Mutating a nanobody against a biotin carboxyl carrier protein

The target is the biotin carboxyl carrier protein of acetyl-CoA carboxylase from Saccharopolyspora, or possibly one domain of it: MSTVEAHVPGVFYRRPSPDAAPFIEAGSVVEAGQTIALIEIMKTFNEVKADKSCRVSKILLDDGDEVDVGQTMFEVDEP

The starting binder is a nanobody (VHH): QVQLQESGGGLVQAGGSLRLSCAASERSSNISSMGWFRQAPGREREFLAQISWKRGSTYYAESVKDRTTISRDNAKNTVYLEMNNLNADDTGIYFCAALVRPPDDPRRYDLYWGQGTQVTVSS

A model of the two together, with the target as the first chain:
Amino acid sequence: MSTVEAHVPGVFYRRPSPDAAPFIEAGSVVEAGQTIALIEIMKTFNEVKADKSCRVSKILLDDGDEVDVGQTMFEVDEP
Amino acid sequence: QVQLQESGGGLVQAGGSLRLSCAASERSSNISSMGWFRQAPGREREFLAQISWKRGSTYYAESVKDRTTISRDNAKNTVYLEMNNLNADDTGIYFCAALVRPPDDPRRYDLYWGQGTQVTVSS
């Protein structure tokens, strides 16, 4: 089990827009470079990308939650 | 609705420092963060720094992070920007911004702007 932590502070979003489906769900297998969340900094949206292939086992935040540097956003394991 | 008032702009010598402040009119816990932007003549508005209101965590644009400090005084509802080693490229209008969570939608944030304060760097 590994984690994905925020490296910038801001507002967390699971989806690219309010009307869209989430980027991923718990259980999703993702590839390196795949966008899995957004962090908004002053209305500029920054992509959170997987750095390697992994399975997302838990999603710890929801749309509109504030996130700080070092805070765990996802738990991941091997695909 | 939050109103923001910047102060501290003016004429600064090259190699000097700017020290700006921005007071928010509303003493409300619905401010998520405050920050600073600037707009040089003929350029788009550029993000400089953000501070989270509750925890005090800071984030800086890479181009200025080595000479810039953002800080806050929650009791005064005020955010500050200090930038050192100024040069002509730092001339512009500096804007305070506040990211606010409106009470009617906890997942939506609105960005409010101050009027801006001019900083001019002379040689």

The site includes a hydrophobic patch (V8, P9, V11, I41 and M42), an acidic stretch (D62, D63, E66 and D68), and E40 and K43 on either side of I41 and M42. At the start, the binder meets target M42 with F37, F47, Q50 and L111, while its CDR loops reach the acidic stretch. Numbering is sequential along each chain and follows no antibody scheme. All structures and binding effects here are computed predictions, and none has been measured in a lab.

1. The first mutant combines S52T in CDR2 with Y109L in CDR3. Binder S52 only grazes target D68, while Y109 lies against target V11 and G64, hydrogen bonds to the G64 backbone, and uses its own backbone to bond to target K43. The prediction for the pair: a worse binder. T52 contacts target G10 and bonds to E66, and binder Q50 and K54 gain hydrogen bonds, but binder S32 loses its bond to E66. L109 touches target V11, Y13 and G64 without the tyrosine's hydrogen bonds. Those losses may outweigh the gains, though neither mutation can be blamed alone. The starting design remains the current lead.

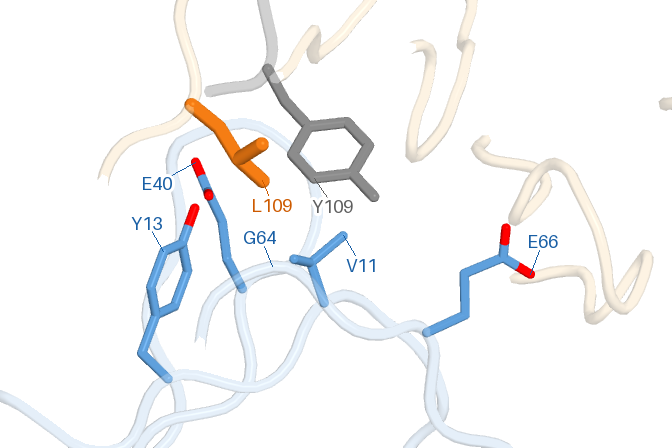
Y109L is shown with the old side chain in gray, the new one in orange, and target V11, Y13, E40, G64 and E66 in blue. Throughout, dashed lines are the polar contacts of just the one model drawn; only those that persist from model to model count as bonds in the text.

2. Next come A97F and R107F, both in CDR3. A97 is in marginal contact with target M42, and R107 rests against target D63. If both mutations are made, binding is predicted to be far poorer. The mutant cannot be placed reliably on the target, so there are no new contacts to interpret. Crowding at 97 or the loss of a positive charge beside D63 could be responsible. Both mutations are dropped.

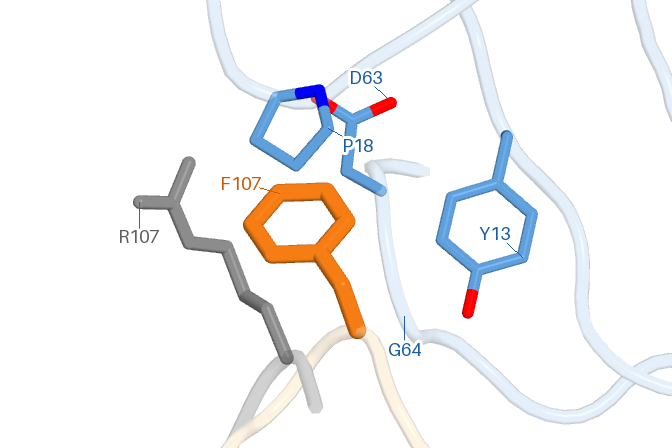
R107F is shown with target Y13, P18, D63 and G64.

3. This mutant pairs R101K with Y109H in CDR3. Both original residues hydrogen bond to the backbone of target G64, and Y109 also contacts target V11 and K43. Note that the pair leaves predicted affinity about as it is. K101 and H109 preserve the hydrogen bonds, H109 stays against V11 but loses the packing with G64, and binder S32 settles against target E66. The replacements seem to do much the same job as the originals, and the current lead stands.

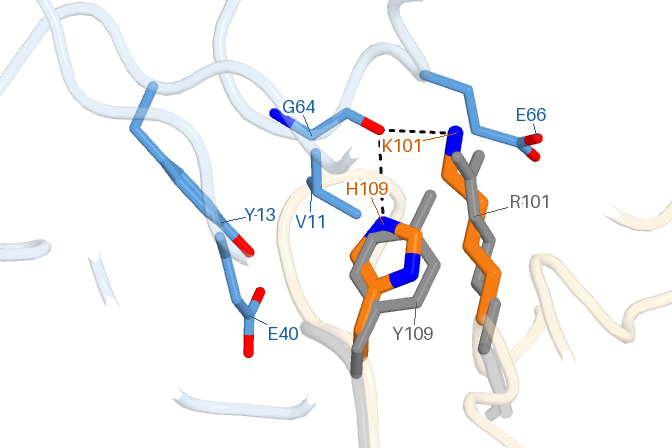
Y109H and R101K appear beside target V11, Y13, E40, G64 and E66.

4. Y109R changes only the tyrosine that sits against target V11 and G64. When it comes to this mutation, modelled binding gets better. R109 keeps the V11 contact and the hydrogen bonds to target K43 and G64, and it also reaches target E40. Nearby, the backbone of binder R107 bonds to target Y13, while binder R101 lets go of G64. A long, positive side chain probably suits this spot because it can lie along the valine while bringing its charge toward acidic neighbours. This mutant becomes the current lead.

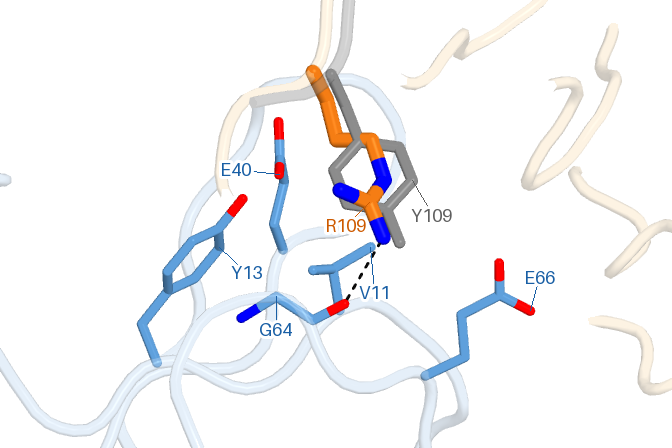
Y109R is drawn among target V11, Y13, E40, G64 and E66.

5. R109H puts histidine in place of the arginine that now contacts target V11 and E40. The computed result: a worse binder. H109 retains V11 and the hydrogen bonds to target K43 and G64, but falls short of E40. Binder R101 regains its bond to G64, while binder S32 and R107 lose theirs to target E66 and Y13. Histidine is shorter and mostly neutral, which supports the idea that reach and charge matter here. R109 stays.

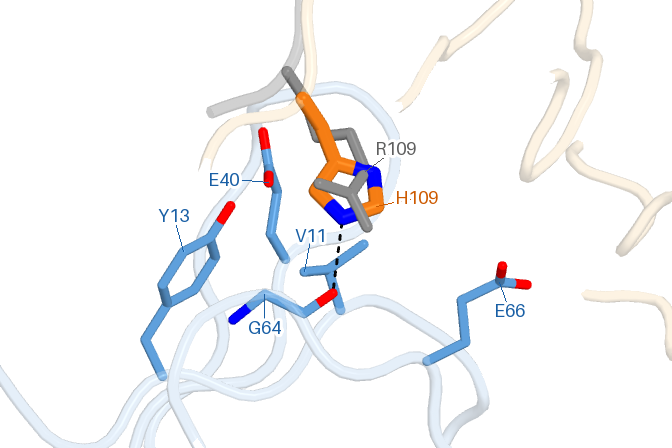
R109H is shown with target V11, Y13, E40, G64 and E66.

6. S52Y enlarges a CDR2 serine that only brushes target P9 and D68. If this mutation is made, binding is expected to be much poorer. Y52 meets target P9, G10 and E66 and bonds to the E40 backbone, and binder L99 gains contact with target K43, although R109 loses E40. These contacts do not explain so large a drop. One possibility is that the ring is too bulky to fit without straining the interface. S52 is kept.

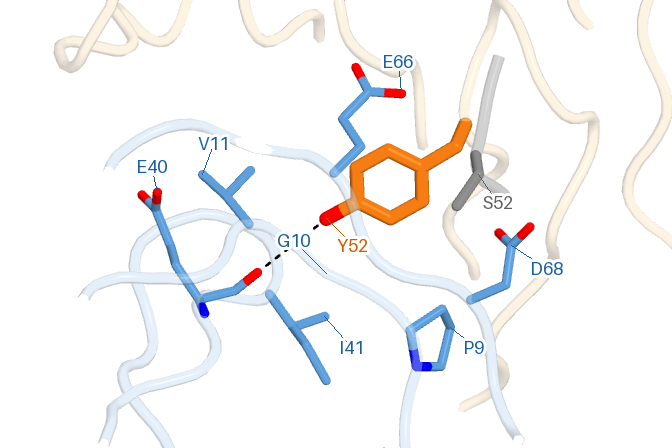
S52Y appears with target P9, G10, V11, E40, I41, E66 and D68.

7. R55Y, also in CDR2, replaces an arginine that forms a salt bridge with target D68 and a hydrogen bond with target Q71. This change improves predicted affinity. Y55 lies across target E66, V67 and D68 and bonds to the E66 backbone. Elsewhere, binder Q50 bonds to the backbone of target P9, L99 meets target K43, and R109 forms a salt bridge with target E66. Broad coverage of the strand, together with these adjustments, seems to be worth more than the original charge pair. Y55 joins R109 in the current lead.

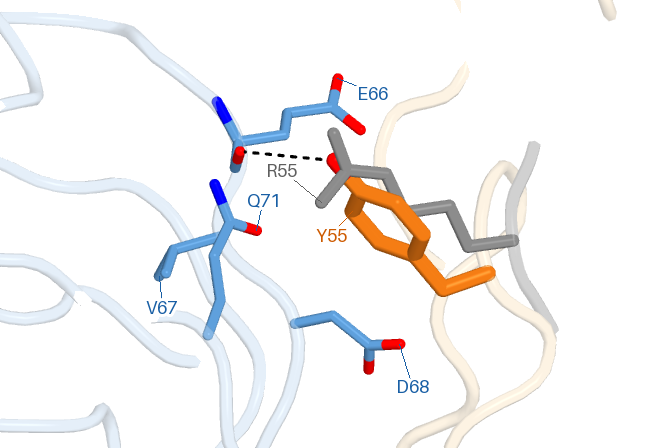
R55Y is shown beside target E66, V67, D68 and Q71.

8. S32G removes a CDR1 side chain from a residue that hydrogen bonds to target E66. With this mutation, predicted binding gets worse. G32 hardly reaches E66, and the salt bridge between binder R109 and E66 disappears too. The serine may help hold the glutamate in position in this design, and glycine may also loosen the loop. The current lead keeps S32.

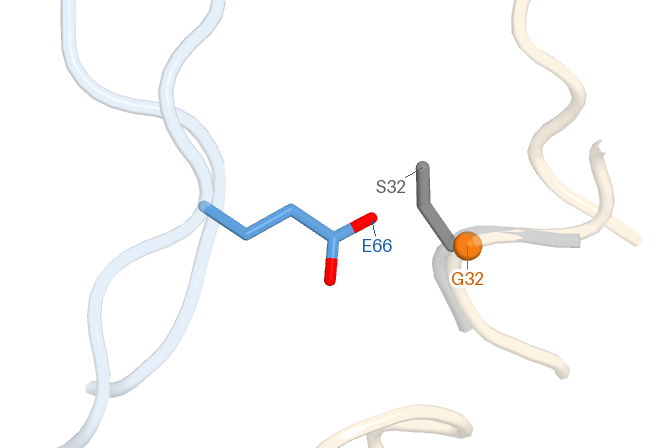
S32G is drawn next to target E66.

9. Y55N puts a small amide where the tyrosine spans target E66, V67 and D68. The prediction: a worse binder. N55 hydrogen bonds to D68 but gives up the packing along the strand and the bond to the E66 backbone. Binder Q50 and S57 also lose interactions with target P9. A polar link to D68 apparently cannot replace the surface that the ring covers, so Y55 stays.

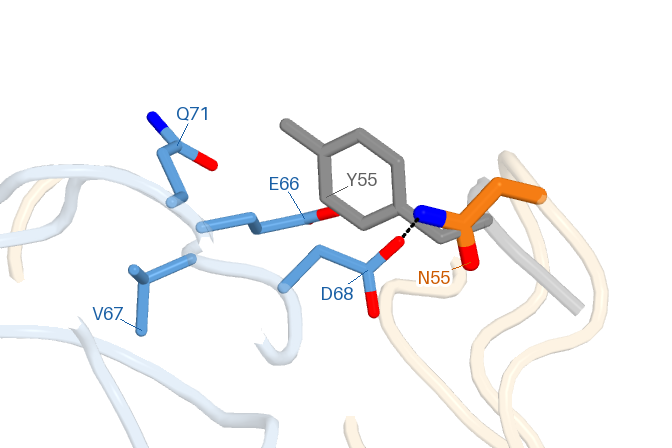
Y55N appears with target E66, V67, D68 and Q71.

10. Y55I and R109Y are made together. Y55 covers target E66 through D68, while R109 touches target V11 and E40 and pairs with E66. With both mutations, binding is predicted to be far poorer. I55 contacts only D68, and Y109 resumes its starting contacts, without E40 or E66. Binder R101 trades a salt bridge with E66 for a bond to target G64, and Q50 and S57 again lose target P9. Both mutations probably contribute, since each removes a residue that helped on its own, but their shares cannot be separated. Neither is kept.

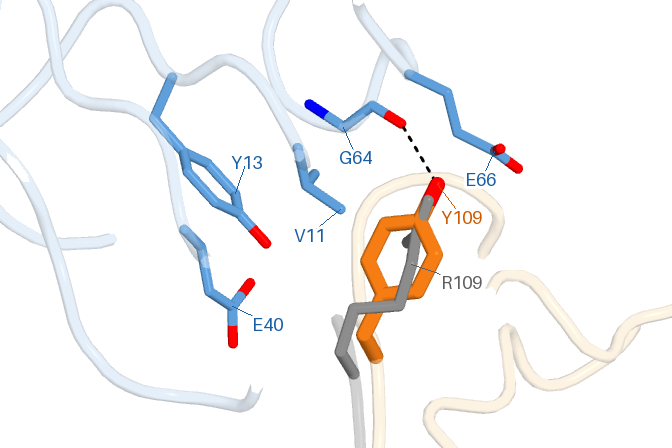
R109Y is shown among target V11, Y13, E40, G64 and E66.

11. This mutant carries S57W in CDR2 and P106K in CDR3. S57 touches target P9 and hydrogen bonds to target D68, while P106 just skims target G64. Together, the mutations improve computed affinity. W57 lies along target E66, V67 and D68 and still bonds to D68, and K106 forms a salt bridge with target D62. Several binder neighbours adjust: S52 takes over from S32 in bonding to E66, Y55 cedes V67, Q50 loses its bond to P9, L99 reaches target E40, and R107 comes near the like charge of target R15. The larger ring, the new charge pair or both could explain the gain. Both mutations enter the current lead.

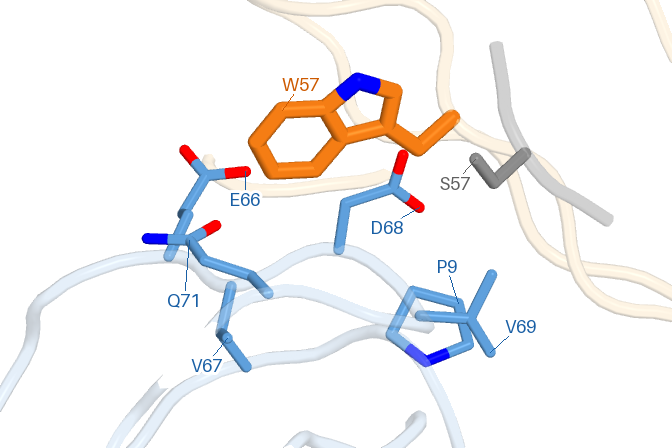
S57W is drawn with target P9, E66, V67, D68, V69 and Q71.

12. T58N alters a CDR2 residue that has only glancing contact with target P9. Here, modelled binding stays about where it was. N58 is just as peripheral, which suggests that neither side chain contributes much to the interface. T58 is retained.

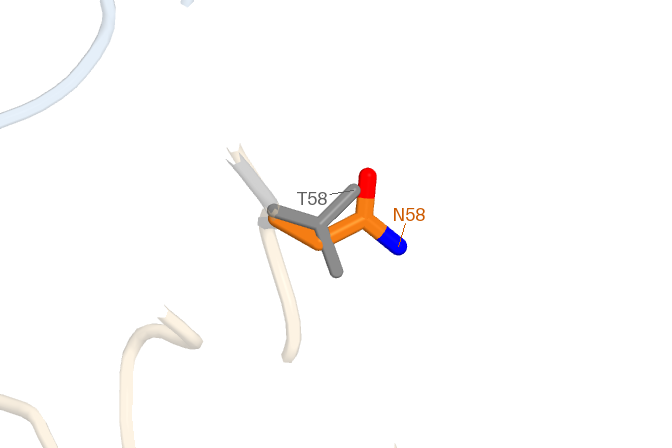
T58N is shown with no target residue close enough to be drawn.

13. W57K swaps the tryptophan lying along target E66, V67 and D68 for a lysine. The computed outcome: a much worse binder. K57 touches only D68, with no hydrogen bond or salt bridge, and binder L111 loses contact with target M42. As at position 55, an aromatic ring seems to serve this strand better than a positive charge, despite the nearby acids. W57 stays.

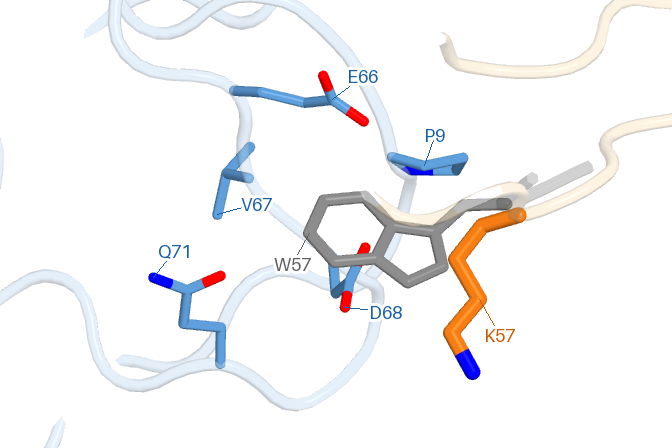
W57K appears beside target P9, E66, V67, D68 and Q71.

14. S32H is combined with R107Q. In the current lead, S32 is only loosely in touch with target V11 and E66. R107 lies against target R15, P18 and D63, bonding to the P18 backbone and forming a salt bridge with D63. If both mutations are made, binding is expected to be far poorer. H32 presses against V11 and E66, while Q107 hydrogen bonds to D63 and, through its backbone, to target Y13. The like-charge contact with R15 is gone, but so are the P18 contacts, the D63 salt bridge and the bridge from binder K106 to target D62. Lost charge pairing is a plausible cause, as is crowding at 32. Neither mutation is carried forward.

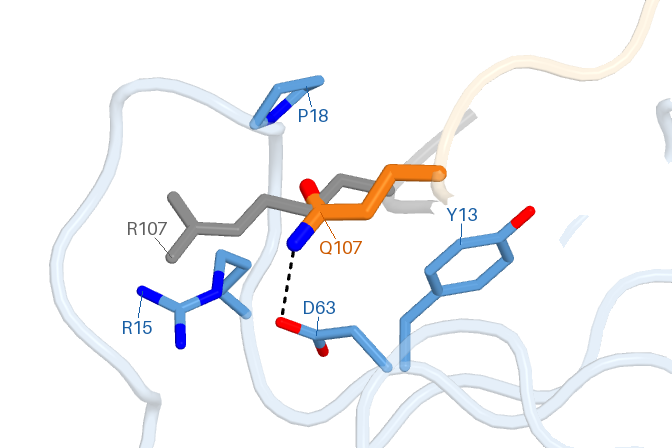
R107Q is shown with target Y13, R15, P18 and D63.

15. K106E reverses the charge of the CDR3 lysine paired with target D62. This leaves predicted affinity roughly as it is. The salt bridge gives way to a hydrogen bond between the backbones of E106 and target G64, and binder R109 slips off target E40. The D62 bridge therefore looks dispensable, which hints that W57 supplies much of the gain in mutant 11, although removing the proline could also matter. The current lead keeps K106.

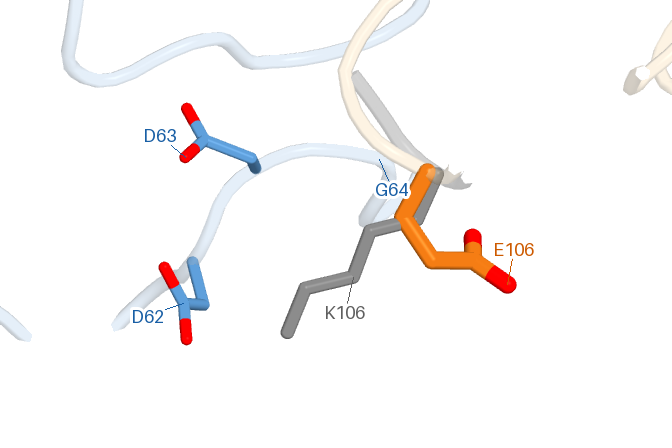
K106E is drawn beside target D62, D63 and G64.

16. M34V shortens a CDR1 residue at the edge of contact with target M42. As for this mutation, computed binding stays essentially where it was. V34 remains on the fringe of M42. Binder R109 again loses target E40 without an evident penalty, so that contact alone is unlikely to explain the arginine's value. M34 is kept.

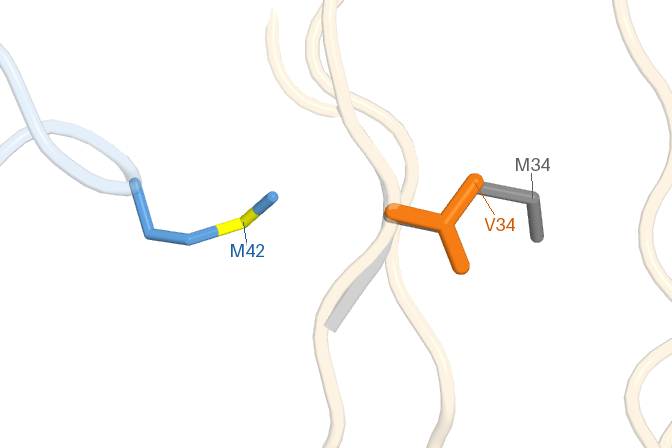
M34V appears next to target M42.

17. Y59D replaces a CDR2 tyrosine nestled against target V8, P9 and I41. The prediction: a far worse binder. No dependable bound arrangement emerges, so the reason has to be inferred from the tyrosine's contacts. Aspartate would take a ring off a hydrophobic patch and bring a negative charge toward an already acidic site. Y59 stays.

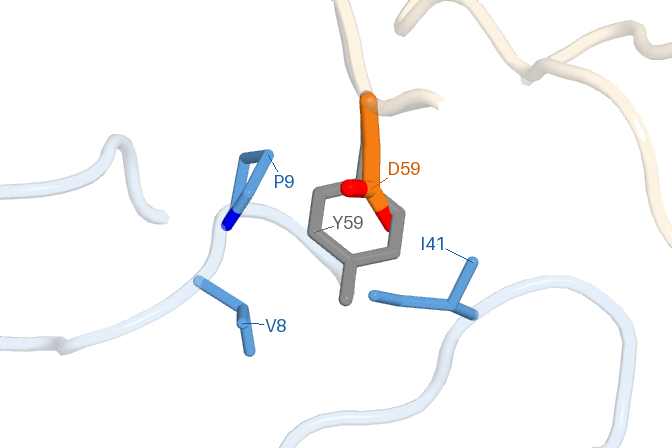
Y59D is laid onto the earlier design's pose, with target V8, P9 and I41.

The best design overall is mutant 11, which carries R55Y, S57W, P106K and Y109R. It is predicted to bind far better than the starting nanobody, and its interface is modelled with confidence.

Its sequence is: QVQLQESGGGLVQAGGSLRLSCAASERSSNISSMGWFRQAPGREREFLAQISWKYGWTYYAESVKDRTTISRDNAKNTVYLEMNNLNADDTGIYFCAALVRPPDDKRRRDLYWGQGTQVTVSS

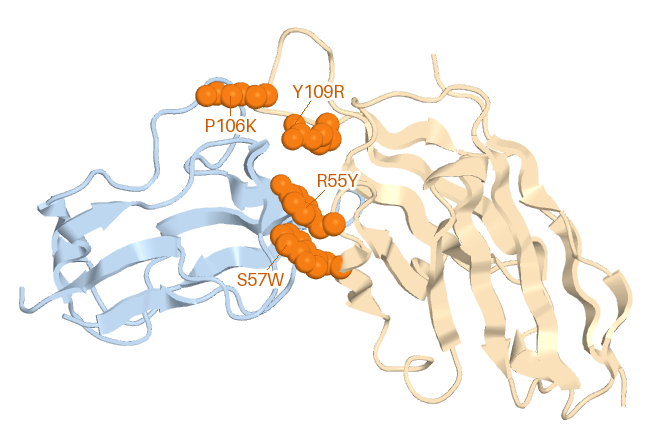
The whole final complex is shown with the target in pale blue, the binder in pale orange, and the side chains that differ from the start as orange spheres.

Taken together, the predictions favor a binder that keeps the target's hydrophobic patch covered. Binder Y59 sits against target V8, P9 and I41, while binder F37, F47, Q50, L99 and L111 surround target M42. Of these, only Y59 is tested by mutation. Along target E66 to D68, the predictions favor aromatic side chains, with tyrosine at binder position 55 and tryptophan at 57. In CDR3 they favor arginine at 109, near target V11, E40 and G64, and probably arginine at 107 beside target D63, though 107 is only ever changed alongside another position.

Binder positions 32 and 52, near target E66, fare best as serine among the residues tried, while 34, 58 and 106 tolerate their substitutions. For predicted affinity, the things to avoid are a bulky ring at 52, glycine at 32, an acid at 59, and giving up the rings at 55 or 57. Positive charge appears to help only in particular places on this acidic target, and extra contacts alone do not ensure better predicted binding.